The starting design was an antibody Fv directed at a glyoxalase-like domain-containing protein from an Alphaproteobacteria bacterium. Every structure and binding outcome described here was computed, not measured.

Target: MTTLPAIWLDHINLPARDPERLCAWYATKLGLRAQDNIAYAPGITIAFSRGEPLPAGNLLHFGLRAESRSAVETWAQHFGVGIAFDEAAYFSARITDPEGNLFEIYWDKR

Starting design: VH: QVQLVQSGAEVKKPGSSVKVSCKASGGFDSKHSISWVRQAPGQGLEWMGGIILFRDMTNYAQKFQGRVTITADESTSTAYMELSSLRSEDTAVYYCARENLEIWAFDFWGQGTLVTVSS VL: DIVMTQSPDSLAVSLGERATINCKSSQSLLFLLYKKDALAWYQQKPGQPPKLLIYWADDLASGVPDRFSGSGSGTDFTLTISSLQAEDVAVYYCQQGYQPPLTFGQGTKVEIK

The predicted pose of the binder on its target:
């Protein structure tokens, strides 16, 4: 039997009407380097392409794991949002970027 | 073991160009980039620019904007730095250095290439 | 551009004694995402390329003796050699990796007193 070779998540690409501005927003808010519509740091790469944002109300999102509940709270305060899910084994803040893309910063019990 | 081996020393006249090569024995991957850092005699270290080969992304220090071109050839695992319109103050040792993009520090350096610019 | 300023410019220390080098950045080097400072220290001996000693302000690079340590956060950083050895005579540079253009301190020459 042949096993499949390894793959891993390298990056995501977000459509944006203003990819330069959106790239800068992510870079500033998350503390990433930014160049050529790519925001990046160890463990995270987000690319931005000129195009129409996804329709309002879509559920597409990505998650950034934090080390603890208190880390999620600190990030929520940084973005000026409340806690979206507050459960014993799952804790998250939900953020919408300036062009309507959704992501979360979360912690779960493992 | 990763090694960065640079091309040999060069003597150039003002107004000319120089192209220095840097071969990475371990090859290129998406976790590393190649930067060029120079050191004039008796002076400190000065970052010139770098390239992330995987994304063909280059970034240049403003001081060198318009005079420096950094490229790479994945098939030969070799990066290049070309500096044009040379002046006497460009006399320096030119290093290539591998940035580890997981730690944002230069973990391996080439042996250096002396470029002397004299009339 | 982020300006990196080292002090002192040169330092003479007796064998076996502590050497301390300071580095200041013109803005914070703290990555909020990792809660780590993007600050590296390099050693350069005459005729040689620089060698990485410390990354993330206080993480020791592979193969570096444990007499070397880094400390500090935000804008103020320190490299310490706890017991200076003859082979530690070199110029030491701090460098910020926070954002391009990547910049180095002016260097600190360490000599045996």
């Amino acid at each position: 039997m042949t096993t499949l070779p390894a793959i891993w998540l390298d990056h995501i690409n977000l459509p944006a009407r203003d990819p330069e501005r959106l790239c800068a927003w992510y870079a500033t808010k998350l503390g990433l380097r930014a160049q050529d519509n790519i925001a990046y740091a160890p463990g995270i790469t987000i690319a931005f392409s000129r195009g129409e944002p996804l329709p309002a109300g879509n559920l597409l999102h990505f998650g950034l794991r934090a080390e603890s509940r208190s880390a999620v709270e600190t990030w929520a305060q940084h973005f000026g949002v409340g806690i979206a899910f507050d459960e014993a084994a799952y804790f998250s803040a939900r953020i919408t970027d300036p062009e309507g893309n959704l992501f979360e910063i979360y912690w779960d019990k493992r | 073991q990763v090694q960065l081996v640079q091309s040999g020393a060069e003597v150039k006249k003002p107004g000319s160009s120089v192209k220095v090569s840097c071969k990475a024995s371990g090859g290129f991957d998406s976790k590393h980039s190649i930067s060029w850092v120079r050191q004039a005699p008796g002076q400190g270290l000065e970052w010139m620019g770098g390239i992330i080969l995987f994304r063909d992304m280059t970034n240049y220090a403003q001081k060198f904007q318009g005079r420096v071109t950094i490229t790479a050839d994945e098939s030969t695992s070799t990066a290049y730095m070309e500096l044009s319109s040379l002046r006497s103050e460009d006399t320096a040792v030119y290093y290539c250095a591998r940035e580890n993009l997981e730690i944002w520090a230069f973990d391996f350096w080439g042996q250096g290439t002396l470029v002397t610019v004299s009339s | 551009d982020i300006v990196m300023t080292q002090s002192p410019d040169s330092l003479a220390v007796s064998l076996g004694e502590r050497a301390t080098i300071n580095c200041k950045s013109s803005q914070s080097l703290l990555f909020l995402l990792y809660k780590k400072d993007a600050l590296a220290w390099y050693q350069q001996k005459p005729g040689q390329p620089p060698k990485l000693l410390i990354y993330w302000a206080d993480d020791l690079a592979s193969g570096v003796p444990d007499r070397f340590s880094g400390s500090g956060s935000g804008t103020d950083f320190t490299l310490t050699i706890s017991s200076l050895q003859a082979e530690d005579v070199a110029v030491y540079y701090c460098q910020q990796g926070y954002q391009p253009p990547l910049t180095f301190g002016q260097g600190t020459k360490v000599e045996i007193k």

Numbering is sequential along each chain. H: and L: mark the binder's heavy and light chains, and target residues have no prefix.

CDR-H2 lay against the target's Q35, I38 and Y40, with H:R55 forming a salt bridge to D10. R33 paired with H:E99 and hydrogen-bonded to the backbone of L:G97, while CDR-L1 reached G31, P42 and W75. Each mutant was built on and compared with the reference, the best design up to that point.

## Mutant 1

The changes were H:W104F and L:Y98R. H:W104, in CDR-H3, had rested on R33, Y40, A41 and P42, while L:Y98, in CDR-L3, had grazed R33. The predictions indicated that this mutant may well bind more avidly, and it became the reference.

H:F104 covered the same patch, suggesting that a smaller aromatic ring sufficed. L:R98 met G31, and L:Q99 gained a hydrogen bond to the A34 backbone.

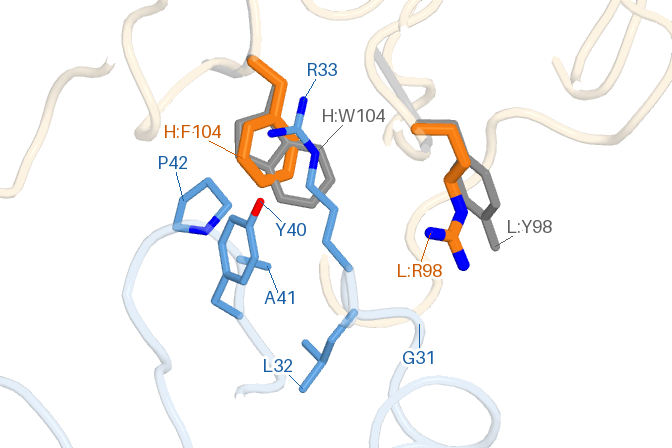
H:W104F and L:Y98R near R33, Y40 and P42, with old side chains gray, new ones orange and target residues blue. Throughout, dashed lines are the polar contacts of just the one model drawn; the description keeps to bonds found in a majority of the models.

## Mutant 2

This mutant combined H:D29S, H:I52L and H:M57K. H:D29 had no lasting target contact, and in CDR-H2, H:I52 had touched Y40 and H:M57 had touched Q35. Binding was predicted to improve, and the changes were kept.

H:L52 spanned I38 and Y40. H:K57 formed a backbone hydrogen bond with Q35 and lay against D36 and I38, where its positive charge may have suited the acidic D36. H:S29 stayed clear of the target.

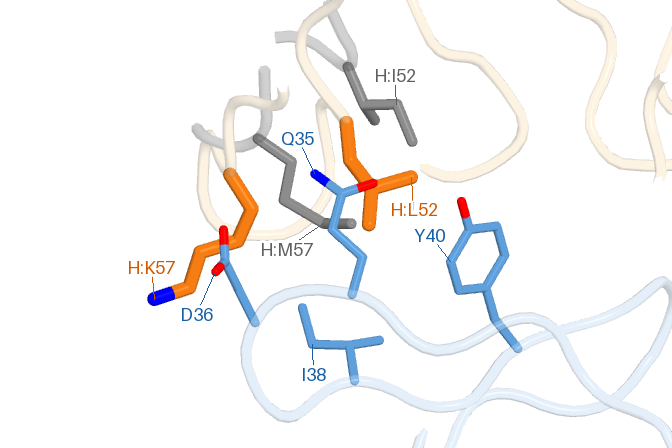
H:M57K and H:I52L near Q35, D36, I38 and Y40.

## Mutant 3

Next came L:L33A, L:Y34I and L:P100F. L:L33 had contacted I44 and W75, L:Y34 had contacted A41 and hydrogen-bonded to the P42 backbone, and L:P100 had met R33. The modelled binder held the target more firmly and replaced the reference.

L:A33 and L:L32 made backbone-to-backbone hydrogen bonds with L30 and G31, respectively. L:I34 stayed on P42 and L:F100 spanned R33 and Q35, although CDR-H2 lost its backbone bonds to Q35. Smaller side chains plausibly let CDR-L1 settle against the target's main chain.

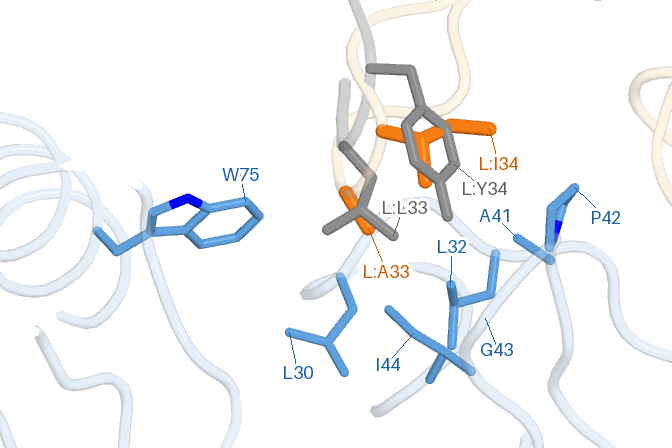
L:L33A and L:Y34I near L30, P42, I44 and W75.

## Mutant 4

L:L32F and L:I34M both altered CDR-L1. L:L32 had nestled against L30 and G31, bonding to the latter's backbone, and L:I34 had rested on P42. The computed effect on binding was negative, so the reference stood.

L:M34 still touched P42, but L:F32 shifted to W75, and the backbone bonds to L30 and G31 disappeared. The ring may have pulled the loop out of register.

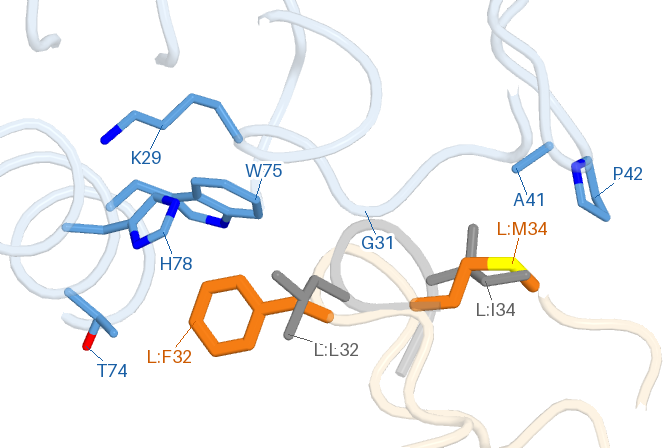
L:L32F and L:I34M near G31, P42 and W75.

## Mutant 5

The changes were H:F54M, L:K35N, L:D58S and L:F100L. Of the old residues, only L:F100 had engaged the target steadily, at R33 and Q35. Predicted binding strength grew, and all were carried forward.

L:L100 preserved those contacts, so a ring appeared unnecessary there. H:M54 reached Y40 and H:K57 recovered its backbone bond to Q35, either of which may have helped. L:N35 and L:S58 remained off the interface.

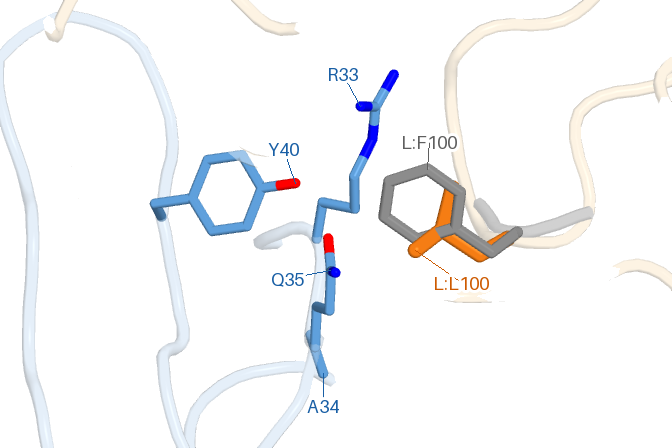
L:F100L near R33, Q35 and Y40.

## Mutant 6

H:E102M was paired with L:L32M. H:E102 had only brushed P42, whereas L:L32 had sat on L30 and G31 with its backbone bond. Binding was predicted to be looser than for the reference, which was retained.

H:M102 settled on P42, and L:M32 still touched L30 and G31. However, the G31 bond was lost, as was the packing of H:N59 on Q35, and these losses perhaps outweighed the added nonpolar contact.

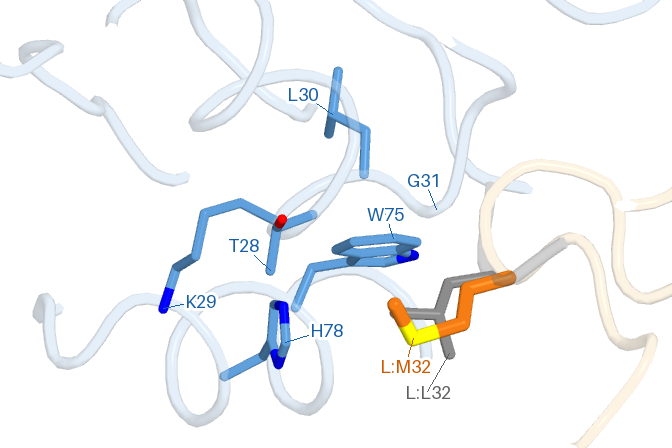
L:L32M near L30, G31 and W75.

## Mutant 7

This mutant carried H:L101E and L:F31L. H:L101 had leaned on Y40, and L:F31 on the target's L32, R33 and A41. By prediction, it may well bind more avidly, and it became the reference.

H:E101 only skimmed Y40 and P42, and L:L31 kept just L32. L:I34 gained A41, but CDR-H2 lost its Y40 contacts and the backbone bond to Q35. The contacts did not explain this result.

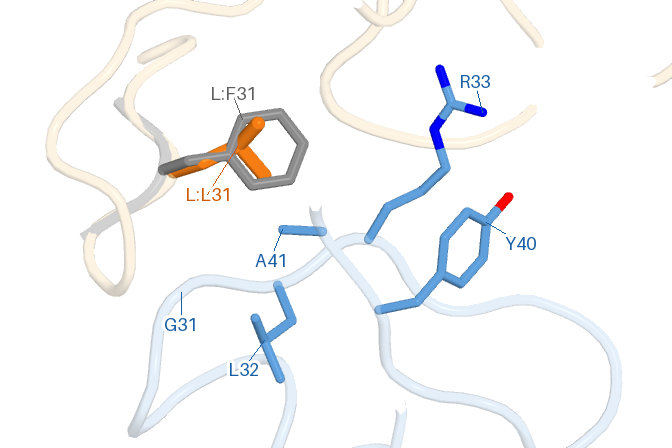
L:F31L near L32, R33 and A41.

## Mutant 8

H:K57R and H:E102D each conserved charge. H:K57 had lain against D36, and H:E102 had grazed P42. Predicted binding was essentially untouched, and neither change was adopted.

H:R57 added I38 and a hydrogen bond to the D36 backbone, while H:D102 remained peripheral. Either basic residue seemed acceptable beside D36.

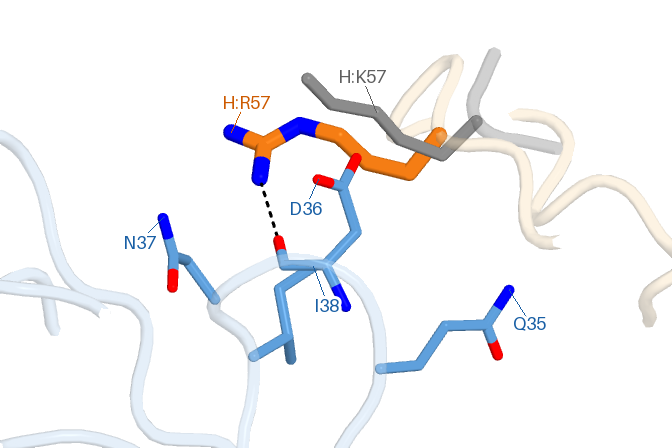
H:K57R near Q35, D36 and I38.

## Mutant 9

The changes were H:L52Y, H:M54N, H:N59S and L:R98H. H:L52 had brushed Q35, H:M54 had no stable partner, H:N59 had rested on Q35, and L:R98 had hydrogen-bonded to the target's L32 backbone. The modelled binder held the target about as firmly, leaving the reference in place.

H:Y52 pressed on Q35 and H:S59 hydrogen-bonded to it, while H:N54 stayed free. L:H98 lost the L32 bond and merely grazed R33. Gains and losses may have cancelled.

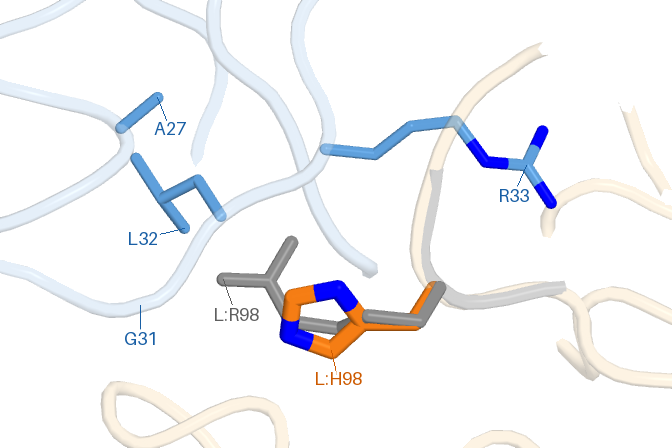
L:R98H near G31, L32 and R33.

## Mutant 10

This mutant combined H:R55L, H:F104E, L:L32D and L:A33I. H:R55 had touched I38, H:F104 had covered R33, Y40, A41 and P42, and L:L32 and L:A33 had held the backbone of G31 and L30. The computed effect was strongly negative, and the mutant was discarded.

No reliable binding pose emerged. Placing carboxylates at largely nonpolar contacts was a plausible cause, though no single change could be blamed.

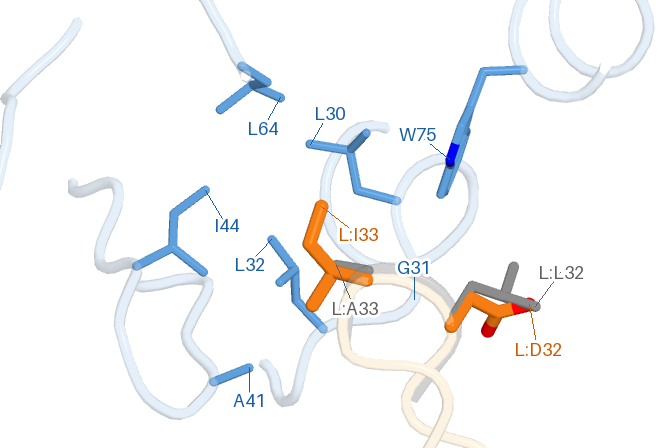
L:A33I and L:L32D near L30, G31 and I44.

## Mutant 11

H:M54L and H:T58V lay in CDR-H2. H:M54 had lacked a steady contact, and H:T58 had skimmed Q35 and D36. Predicted binding strength persisted at about the same level, and the reference was unchanged.

H:L54 remained unengaged and H:V58 only brushed D36, consistent with both lying at the margin of the interface.

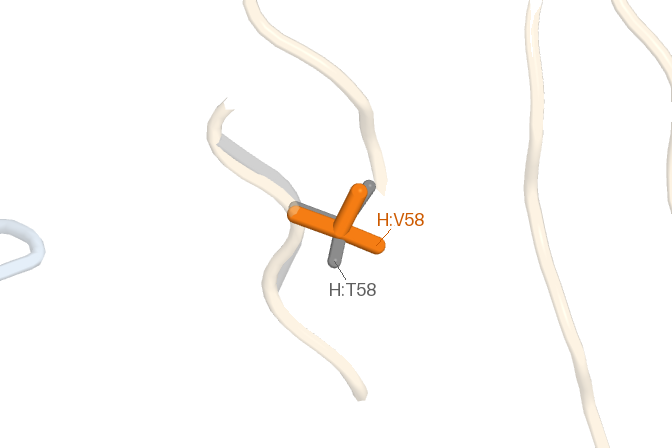
H:T58V, with no target residue close enough to be drawn.

## Mutant 12

The changes were H:E101T, L:L32V and L:G97Y. H:E101 had grazed Y40 and P42, L:L32 had engaged L30 and G31, and the L:G97 backbone had bonded to R33. Binding was predicted to be far looser, so none was kept.

H:T101 left the target, and L:V32 traded L30 for W75. The backbone bonds to G31 and R33 survived, and L:A33 gained one to G31, so the contacts poorly explained so large a drop. Replacing glycine with tyrosine may have strained CDR-L3.

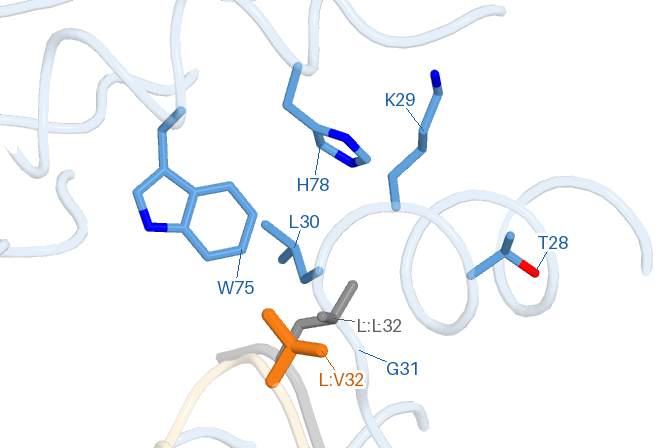
L:L32V near L30, G31 and W75.

## Mutant 13

L:A33V was combined with L:R98F. L:A33 had bonded to the L30 backbone and touched the target's L30 and L32, while L:R98 had bonded to the L32 backbone. The predictions indicated that this mutant may well bind less avidly, and the reference stood.

L:V33 kept alanine's contacts and added I44, and H:E101 gained a salt bridge with R33. L:F98, whose side chain cannot donate a hydrogen bond, only grazed R33. Losing the L32 bond may have mattered, although mutant 9 had absorbed that loss alongside other changes.

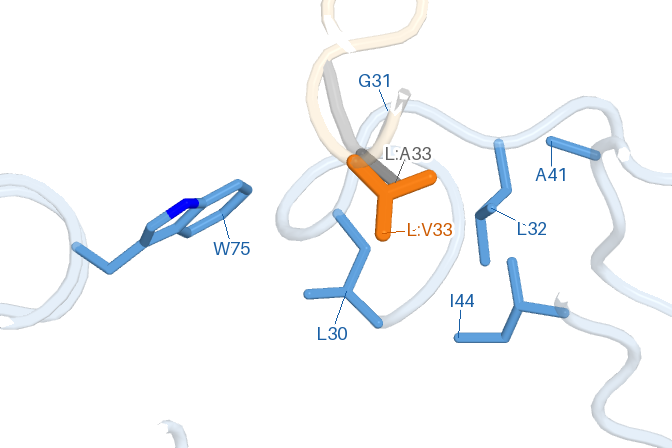
L:A33V near L30, L32 and I44.

## Mutant 14

This mutant carried H:E101T, L:L31R, L:L32G and L:L100V. H:E101 had skimmed Y40 and P42, L:L31 had touched the target's L32, L:L32 had engaged L30 and G31, and L:L100 had met Q35. Predicted binding was severely compromised, and the changes were dropped.

The binder could not be placed with confidence. Exchanging adjacent leucines for a charged residue and a flexible glycine probably undermined CDR-L1, though the other changes may have contributed.

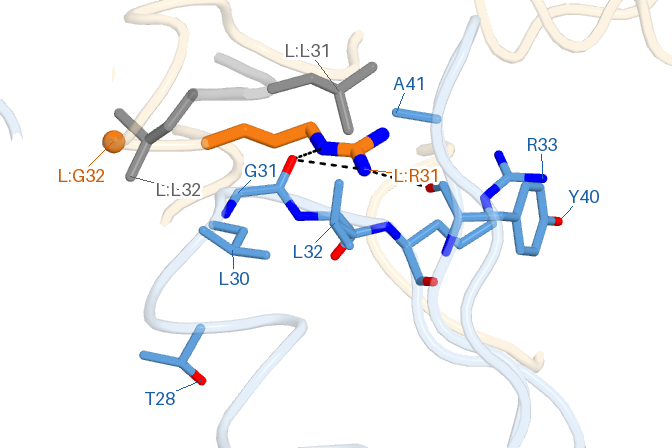
L:L31R and L:L32G near L30, G31 and L32.

## The best design

Mutant 7 was the best overall, with a confidently modelled interface and far better predicted binding than the start.

Final design: VH: QVQLVQSGAEVKKPGSSVKVSCKASGGFSSKHSISWVRQAPGQGLEWMGGILLMRDKTNYAQKFQGRVTITADESTSTAYMELSSLRSEDTAVYYCARENEEIFAFDFWGQGTLVTVSS VL: DIVMTQSPDSLAVSLGERATINCKSSQSLLLLAINKDALAWYQQKPGQPPKLLIYWASDLASGVPDRFSGSGSGTDFTLTISSLQAEDVAVYYCQQGRQLPLTFGQGTKVEIK

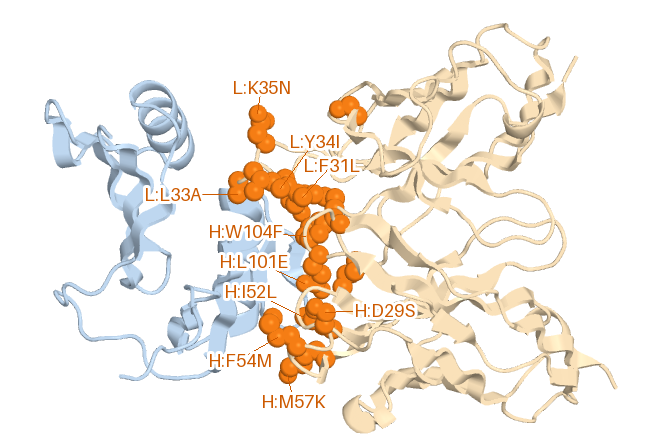
The whole final complex, with the target pale blue, the binder pale orange and side chains that differ from the start as orange spheres.

## What the target wanted

The predictions favored a CDR-L1 lying close along the target's L30, G31 and L32, with leucines at L:31 and L:32, a small L:A33 and backbone-to-backbone hydrogen bonds. Every mutant that replaced L:L32 fared worse, though always with other changes present.

The patch around Y40, A41 and P42 suited nonpolar side chains, with aromatic H:F104 flanked by L:I34 and L:W56. R33 was held by acidic H:E99 and the L:G97 backbone, while L:R98 bonded to the neighboring L32 backbone. Q35 accepted H:N59 and L:L100, I38 met H:R55, and D36 accommodated lysine or arginine at H:57. H:54 and H:58 tolerated the changes tried on the final design.

The predictions disfavored combinations that put charge at H:104, L:31 or L:32, added bulk at L:97, or broke the CDR-L1 backbone bonds. Extra contacts alone did not reliably improve predicted binding.